The site on this fungal rhamnose mutarotase poses a problem of mixed chemistry. Aliphatic and aromatic side chains from its helices and strands lie beside glutamates, lysines and backbone polar groups. A binder has to cover nonpolar surface while leaving any polar group it buries with a partner.

Target sequence: MATPHAKRICQIIKLKPEAADEYKKIHAEVWPSVLAALENAHIVDYSINHYPPLQLLIATMKYTGDDYEGDMKKVAEVC

Starting nanobody: QVQLVESGGGLVQAGGSLRLSCAASRSNFRTYKIGWYRQAPGKQRELVADIFTARSTYYADSVKGRFTIARDNAKNTAYLQMNSLKPEDTAVYYCNAIHPLLPFLDLWGQGTQVTVSS

Predicted structure:
């Protein structure tokens, strides 16, 4: 019987300087609920880091579930 | 379950205008970056415009000065005003929403056809 295998995901997004204040506000408001939703969707080791000199957000995570599409629907429904 | 619904597409003559709408069925619409993409037959889907805040917008070079993206967070709706339309704008237009803290998770609508005749 095959065991589920993990996927590691890294994404990079540009964050324009004029959007930085709103981004920080959203981050402060929703981070706990985002983390809770990710835990329920089998996502661990989630981090999202802002590097202003290159205008980057860098998100990394590990997915340990076996129904990625179904788990991502759950995240989308609560976030 | 569908979370984004596009409308406003149709047939229009070159030089005409159309306004596309993207309606979301959720109360936290304001937290998302909303984008419009288009895909013509045989071509790759391309980003046309996006909006995070009223002052944080992007336009592809091919549409600058002709298209305007806007959002009304009270109505959970984003708009793409398309002026001075050209036959090259013919495509299926898709609405996209990306949560800024969950960039790997993006939501797509079903698309609306825009056809510009000469």
């Amino acid at each position: 019987m095959a065991t589920p295998h993990a996927k590691r995901i890294c994404q990079i997004i540009k964050l324009k300087p004029e959007a930085a204040d709103e981004y920080k506000k959203i981050h402060a408001e929703v981070w706990p609920s985002v983390l809770a939703a990710l835990e329920n969707a089998h996502i661990v080791d989630y981090s999202i880091n802002h590097y202003p000199p290159l205008q980057l957000l860098i998100a990394t995570m590990k997915y340990t579930g076996d129904d990625y599409e179904g788990d991502m629907k759950k995240v989308a429904e609560v976030c | 379950q569908v979370q984004l619904v596009e409308s406003g597409g149709g047939l229009v003559q070159a030089g005409g205008s159309l306004r596309l709408s993207c309606a979301a069925s959720r109360s936290n619409f304001r937290t998302y970056k909303i984008g419009w993409y288009r895909q013509a037959p045989g071509k790759q889907r391309e980003l046309v415009a996006d909006i995070f805040t009223a002052r944080s917008t992007y336009y592809a070079d091919s549409v600058k000065g002709r298209f305007t993206i806007a959002r009304d967070n009270a109505k959970n709706t984003a708009y793409l005003q398309m002026n001075s339309l050209k036959p090259e704008d013919t495509a299926v237009y898709y609405c996209n929403a990306i949560h800024p803290l969950l960039p790997f998770l993006d939501l797509w609508g079903q698309g609306t056809q825009v056809t510009v005749s000469s």

Residues are numbered sequentially along each chain, without an antibody numbering scheme. All structures and binding effects here are computed, and only experiments could confirm them.

At the start, the binder's CDR3 loop places Leu101 to Leu105 against largely nonpolar target residues, CDR2 lays Phe52 along the target helix spanning Ala19 to Ile26, and CDR1 hydrogen-bonds to the target backbone. Mutations always refer to the binder, and each mutant is compared with the parent, the best design up to that point.

## Mutant 1: CDR2

p.Phe52Val/p.Ser56His reduces predicted binding. Phe52 covers target Ala19, Glu22, Tyr23 and Ile26, whereas the smaller valine reaches only Glu22. His56 gains a hydrogen bond to the backbone of target Glu18, but binder Thr57 loses its bond to target Lys16. The lost aromatic coverage is a plausible cause.

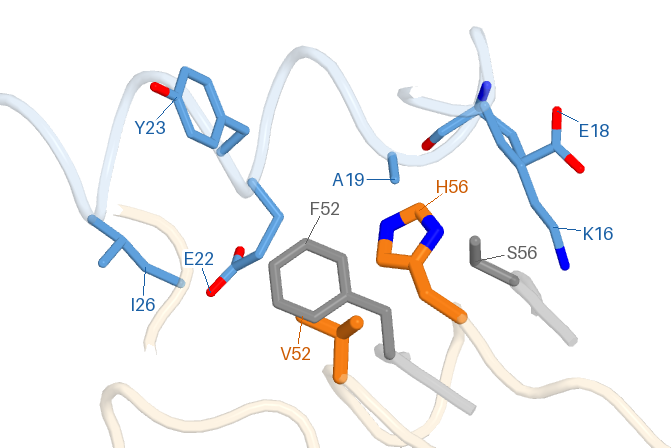
Mutations p.Phe52Val/p.Ser56His near target Ala19, Glu22, Tyr23 and Ile26, with old side chains gray, new ones orange and target residues blue. Dashes in these pictures mark polar contacts in a single prediction; the discussion ignores those that don't recur across predictions.

## Mutant 2: all three loops

p.Tyr32Leu/p.Thr53Asn/p.Pro103Ile leaves predicted binding essentially unchanged. Ile103 extends proline's contacts with target Ile13 and Ala59 to neighbors including Ile48 and Leu57. Meanwhile, Leu32 cannot make tyrosine's hydrogen bond to the backbone of target Cys79, and Asn53 only grazes the helix. Gains and losses may cancel, and the parent stays.

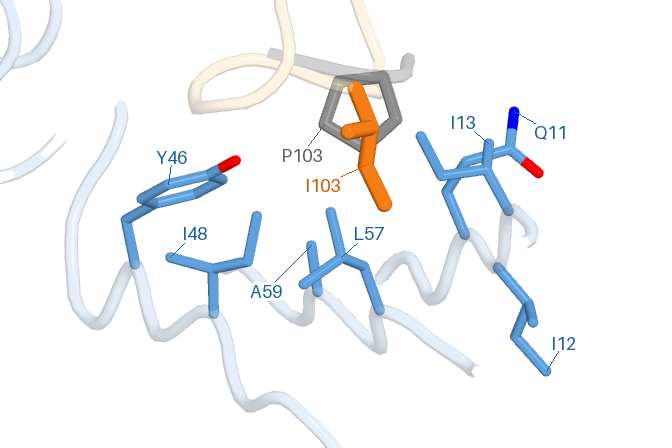
Mutation p.Pro103Ile with target Ile13, Ile48, Leu57 and Ala59.

## Mutant 3: CDR1 and CDR3

p.Arg26His/p.Leu105Phe/p.Leu107Arg ranks worse. The shorter His26 loses arginine's hydrogen bond to the backbone of target Ala76. Phe105 meets the same target residues as leucine (Met72, Val75 and Ala76), so its extra bulk finds no new partner. Position 107 remains peripheral.

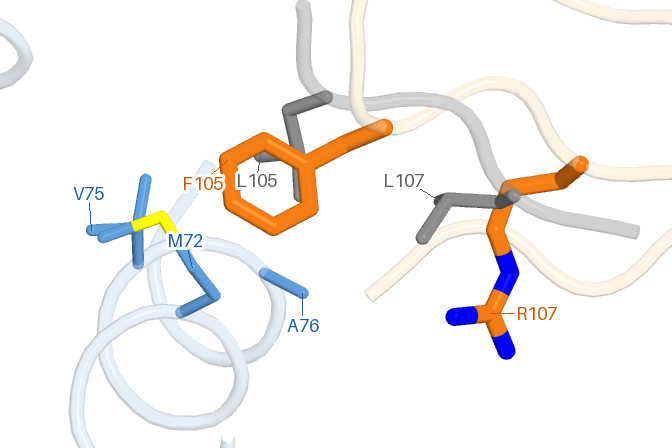
Mutations p.Leu105Phe/p.Leu107Arg beside target Met72, Val75 and Ala76.

## Mutant 4: positions 26, 52 and 104

p.Arg26Asp/p.Phe52Ile/p.Phe104Tyr is predicted to be strongly deleterious. The complex cannot be modelled reliably, so there are no new contacts to interpret. The mutations remove a hydrogen-bond donor to target Ala76, take the aromatic ring off the helix, and add a hydroxyl to a ring seated by target Ile43, Met61 and Met72. Their effects cannot be separated here.

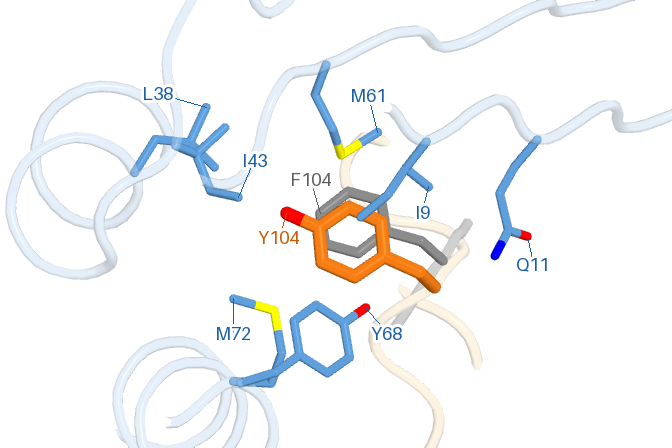
Mutation p.Phe104Tyr with target Gln11, Ile43, Met61 and Met72.

## Mutant 5: positions 55 and 102

p.Arg55Pro/p.Leu102Gln ranks far worse, with no dependable binding geometry. In the parent, Leu102 lies against target Val34, Leu38 and Cys79, where a polar amide would probably be costly to bury. Arg55 hardly meets the target, but proline could distort CDR2.

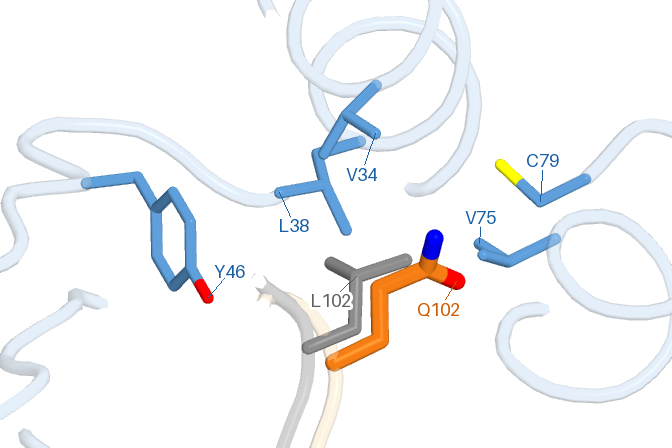
Mutation p.Leu102Gln with target Val34, Leu38 and Cys79.

## Mutant 6: charges at the rim

p.Arg30Lys/p.Arg55Glu/p.Tyr58Asp improves predicted binding and becomes the parent. Direct contacts do not explain the gain. Lys30 has no stable partner, and positions 55 and 58 only brush target Glu18 and Lys16, respectively, before and after. Asp58 might favor the nearby lysine electrostatically, but Glu55 faces a like charge.

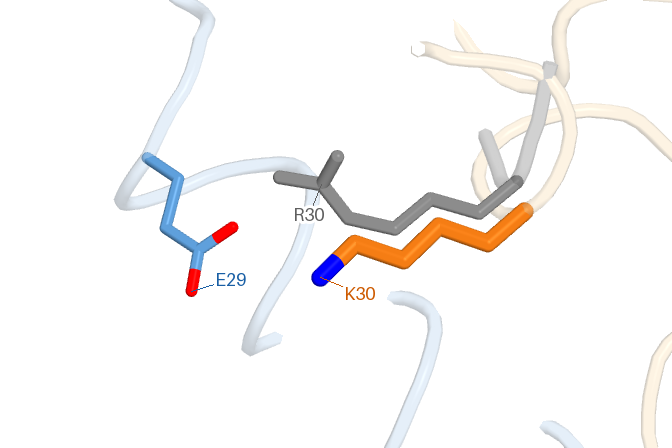
Mutation p.Arg30Lys near target Glu29.

## Mutant 7: two small side chains

p.Ser56Ala/p.Pro100Val is a better predicted binder, and both mutations are carried forward. Ala56 settles against target Lys16, which serine only skimmed. Val100 keeps proline's contact with target Tyr23 but gives up Ile26. Elsewhere, binder Lys30 forms a salt bridge with target Glu29, suggesting that the loops have shifted into a better fit.

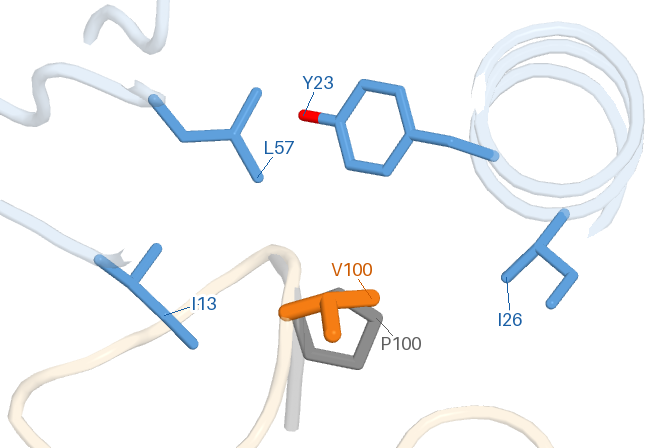
Mutation p.Pro100Val with target Tyr23 and Ile26.

## Mutant 8: positions 33 and 106

With p.Lys33Ile/p.Asp106Asn, predicted binding is reduced. Ile33 cannot replace lysine's hydrogen bond to the backbone of target Lys14, and binder Phe52 slips away from target Tyr23 and Ile26. Position 106 has no lasting target contact in either form, although removing its charge could affect the loop. Neither mutation can be singled out.

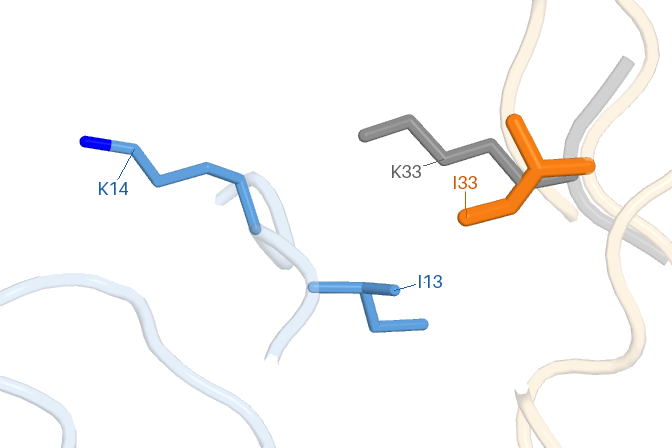
Mutation p.Lys33Ile beside target Ile13 and Lys14.

## Mutant 9: positions 30, 53 and 103

p.Lys30Arg/p.Thr53Asn/p.Pro103Leu is predicted to be neutral, so the parent is retained. Arg30 forms salt bridges to target Glu22 as well as Glu29. Leu103 adds contact with target Leu57 and a backbone hydrogen bond to Tyr46, while Asn53 loses threonine's packing on the helix. As in mutant 2, a larger aliphatic residue fits at 103 without a net gain.

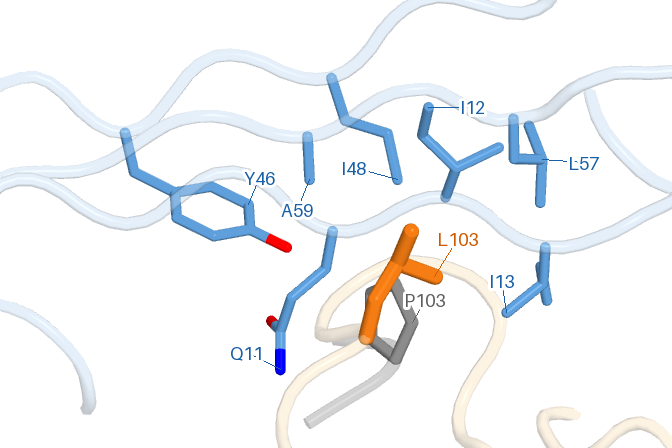
Mutation p.Pro103Leu with target Ile13, Tyr46, Ile48 and Leu57.

## Mutant 10: along CDR2

p.Phe52Met/p.Thr53Glu/p.Asp58Trp is predicted to weaken binding greatly. Met52 still covers much of the helix but loses target Leu15. Glu53 gains a salt bridge to target Lys25, and Trp58 rests on target Lys16, which binder Ala56 leaves. These contacts look reasonable and explain little. Losing a rigid ring and placing a carboxylate near target Glu22 are possible costs.

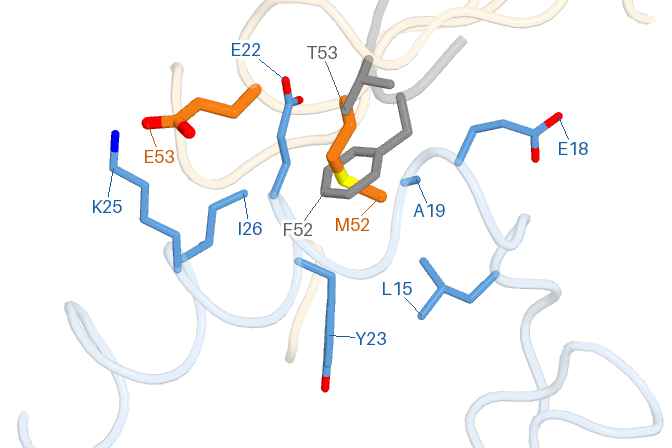
Mutations p.Phe52Met/p.Thr53Glu with target Leu15, Glu22, Tyr23 and Lys25.

## Mutant 11: positions 28, 99 and 103

p.Asn28Leu/p.His99Ile/p.Pro103Thr is a much poorer predicted binder. Leu28 replaces a hydrogen bond to the backbone of target Cys79 with nonpolar contact, while Ile99 touches that residue as histidine does. Thr103 hydrogen-bonds to target Gln11 but withdraws from Ile48 and Ala59. The new bond probably cannot repay these losses.

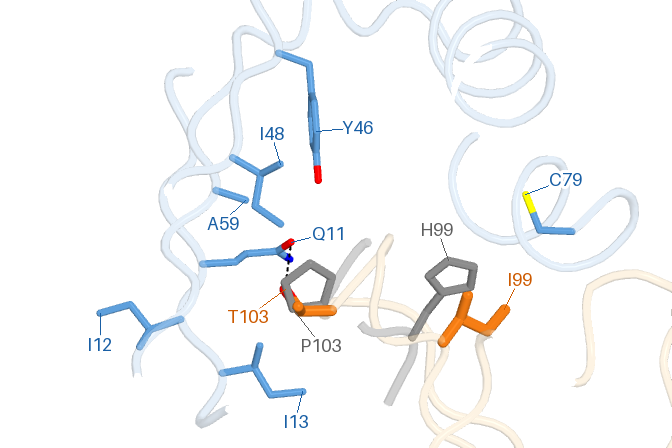
Mutations p.Pro103Thr/p.His99Ile with target Gln11, Ile48, Ala59 and Cys79.

## Mutant 12: positions 52, 101 and 103

Predicted binding falls sharply with p.Phe52Tyr/p.Leu101Trp/p.Pro103Gly. Tyr52 bonds to the backbone of target Lys14 but leaves Tyr23 and Ile26. Trp101 reaches further than leucine, adding target Ile26 and Trp31. Gly103 keeps only a backbone hydrogen bond to target Gln11, abandoning proline's nonpolar contacts and probably loosening the loop.

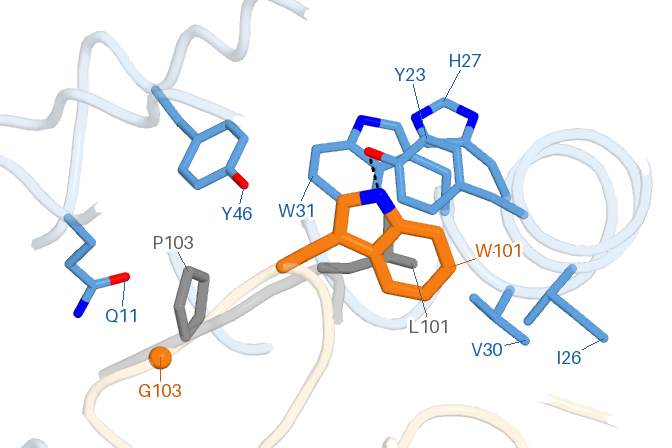
Mutations p.Leu101Trp/p.Pro103Gly with target Gln11, Tyr23, Ile26 and Trp31.

## Mutant 13: positions 33, 58 and 102

p.Lys33Ile/p.Asp58Tyr/p.Leu102Ile ranks better and becomes the parent. Ile102 retains target Val34, Leu38 and Cys79 but drops Tyr46, the restored Tyr58 stays marginal, and binder Phe52 gains target Glu22. Ile33 again forfeits the bond to target Lys14, so that loss alone is unlikely to explain mutant 8. The contacts show no clear source for the improvement.

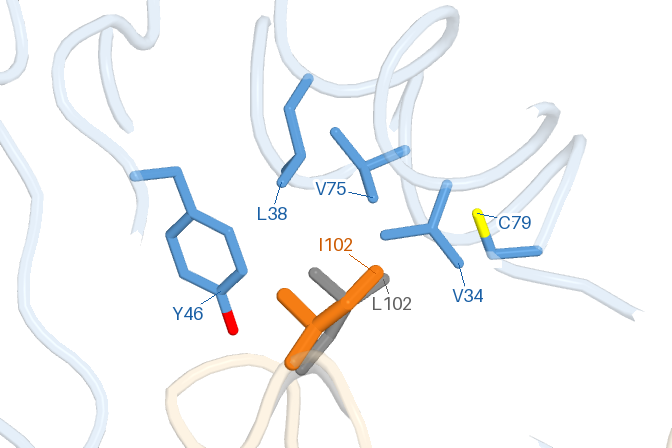
Mutation p.Leu102Ile with target Val34, Leu38, Tyr46 and Cys79.

## Mutant 14: positions 33 and 101

p.Ile33Ala/p.Leu101Asp is predicted to be deleterious. Leu101 sits against target Tyr23, His27 and Val34. Aspartate hydrogen-bonds to the first two, but brings a charge next to target Trp31, Val34 and Ile48, where the cost of shedding water may outweigh those bonds. Ala33 loses isoleucine's already faint contacts.

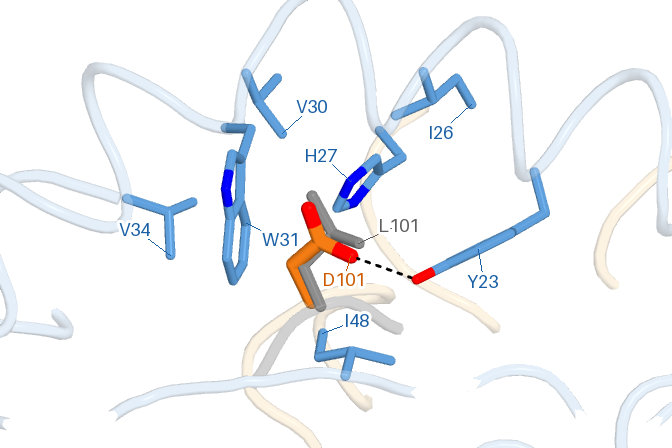
Mutation p.Leu101Asp with target Tyr23, His27, Trp31 and Val34.

## Mutant 15: positions 33 and 52

p.Ile33Pro/p.Phe52Ile ranks far worse and yields no trustworthy model of the complex. Mutant 4 shares both Ile52 and this result, suggesting that a branched side chain poorly replaces the flat ring spanning target Leu15 to Ile26. Proline at 33 could also disrupt the binder's backbone.

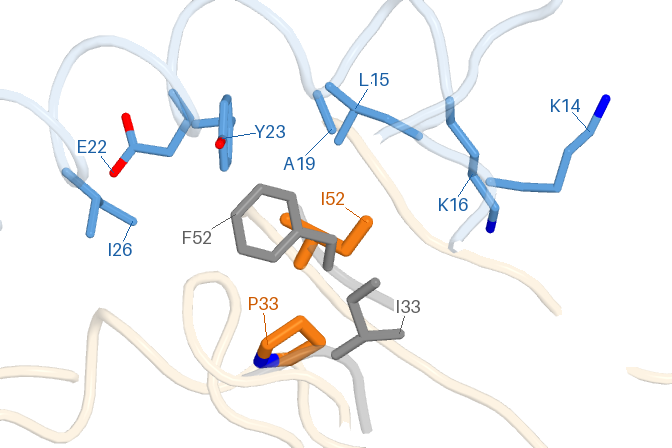
Mutations p.Phe52Ile/p.Ile33Pro with target Lys14, Leu15, Tyr23 and Ile26.

## Mutant 16: positions 31, 58 and 100

p.Thr31Trp/p.Tyr58Gln/p.Val100Phe is a poorer predicted binder. The binder's Trp31 extends from target Ile26 to Val30 and Cys79, Phe100 trades target Tyr23 for Ile26, and Gln58 remains peripheral. Binder Phe52 loses target Glu22, Tyr23 and Ile26, so the two new rings may crowd it off the helix.

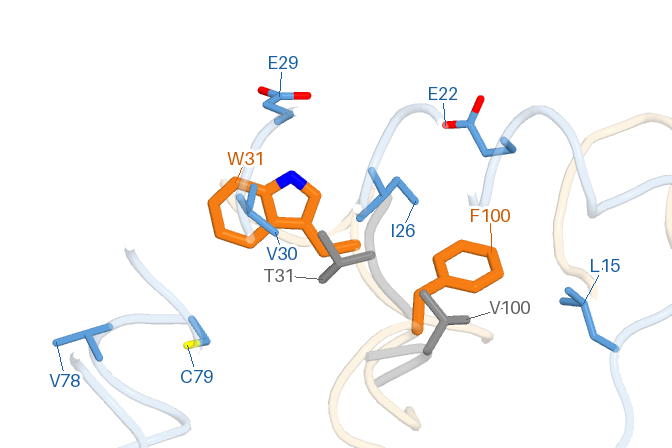
Mutations p.Val100Phe/p.Thr31Trp with target Glu22, Ile26, Val30 and Cys79.

## Mutant 17: positions 26, 32 and 104

With p.Arg26Lys/p.Tyr32Arg/p.Phe104Tyr, predicted binding is about the same, and the parent stays. Lys26 loses a marginal contact, while Arg32 bonds to the backbone of target Cys79. Tyr104 leaves target Ile43 and Met72 and hydrogen-bonds to the backbone of Ile9, Ala59 and Thr60. Finding polar partners may be why tyrosine is tolerated here, which argues against blaming it alone for mutant 4.

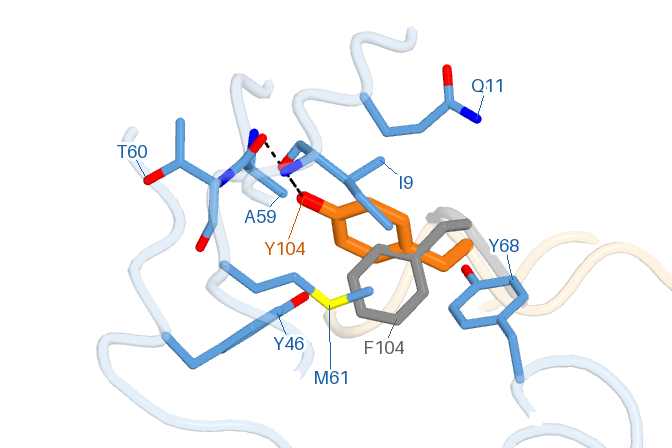
Mutation p.Phe104Tyr with target Ile9, Ala59, Thr60 and Met61.

## Mutant 18: positions 32, 53 and 105

p.Tyr32Val/p.Thr53Leu/p.Leu105Asn is predicted to weaken binding. Leu53 spreads from target Glu22 onto Tyr23 and Ile26, while binder Phe52 loses Ala19, Glu22 and Tyr23, suggesting competition for the same surface. Asn105 exchanges leucine's packing on target Ala76 for contact with Met72, including a hydrogen bond to its backbone. Val32 has no stable partner.

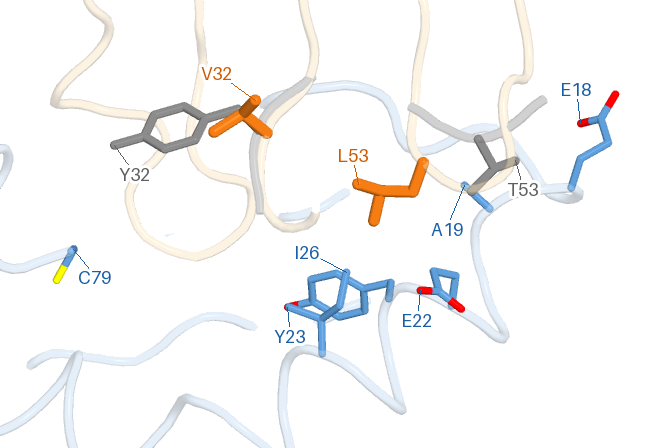
Mutations p.Thr53Leu/p.Tyr32Val with target Glu22, Tyr23, Ile26 and Cys79.

## What the target wants

The best design is mutant 13, which ranks far better than the start and has a confidently predicted interface. It carries p.Arg30Lys/p.Lys33Ile/p.Arg55Glu/p.Ser56Ala/p.Pro100Val/p.Leu102Ile.

Final sequence: QVQLVESGGGLVQAGGSLRLSCAASRSNFKTYIIGWYRQAPGKQRELVADIFTAEATYYADSVKGRFTIARDNAKNTAYLQMNSLKPEDTAVYYCNAIHVLIPFLDLWGQGTQVTVSS

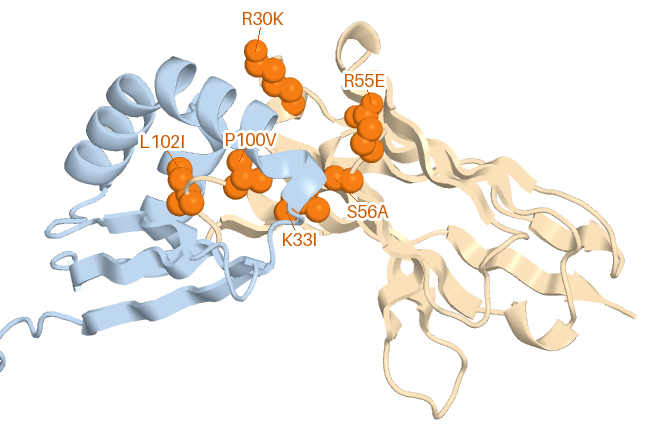
The final complex, with the target pale blue, the binder pale orange and side chains that differ from the start as orange spheres.

Because mutations come in groups, these preferences are inferences. The predictions favor a nonpolar CDR3 core: leucine at 101 against target Tyr23, His27 and Val34, isoleucine or leucine at 102 against target Val34 and Leu38, and proline or a larger aliphatic residue at 103 over target Ile13 and Ala59. They favor an aromatic ring at 104 by target Met61, followed by leucine at 105.

In CDR2, the predictions favor phenylalanine at 52, since every mutant replacing it ranks worse. Modest side chains at binder positions 31, 53 and 100 appear to leave that ring room, and alanine suits position 56. Charge fits at the rim, as with binder Lys30 beside target Glu29.

The changes to avoid, on these predictions, are polar or charged side chains at 101 to 103, glycine at 103, and bulk that displaces Phe52, even when they bring new contacts or hydrogen bonds.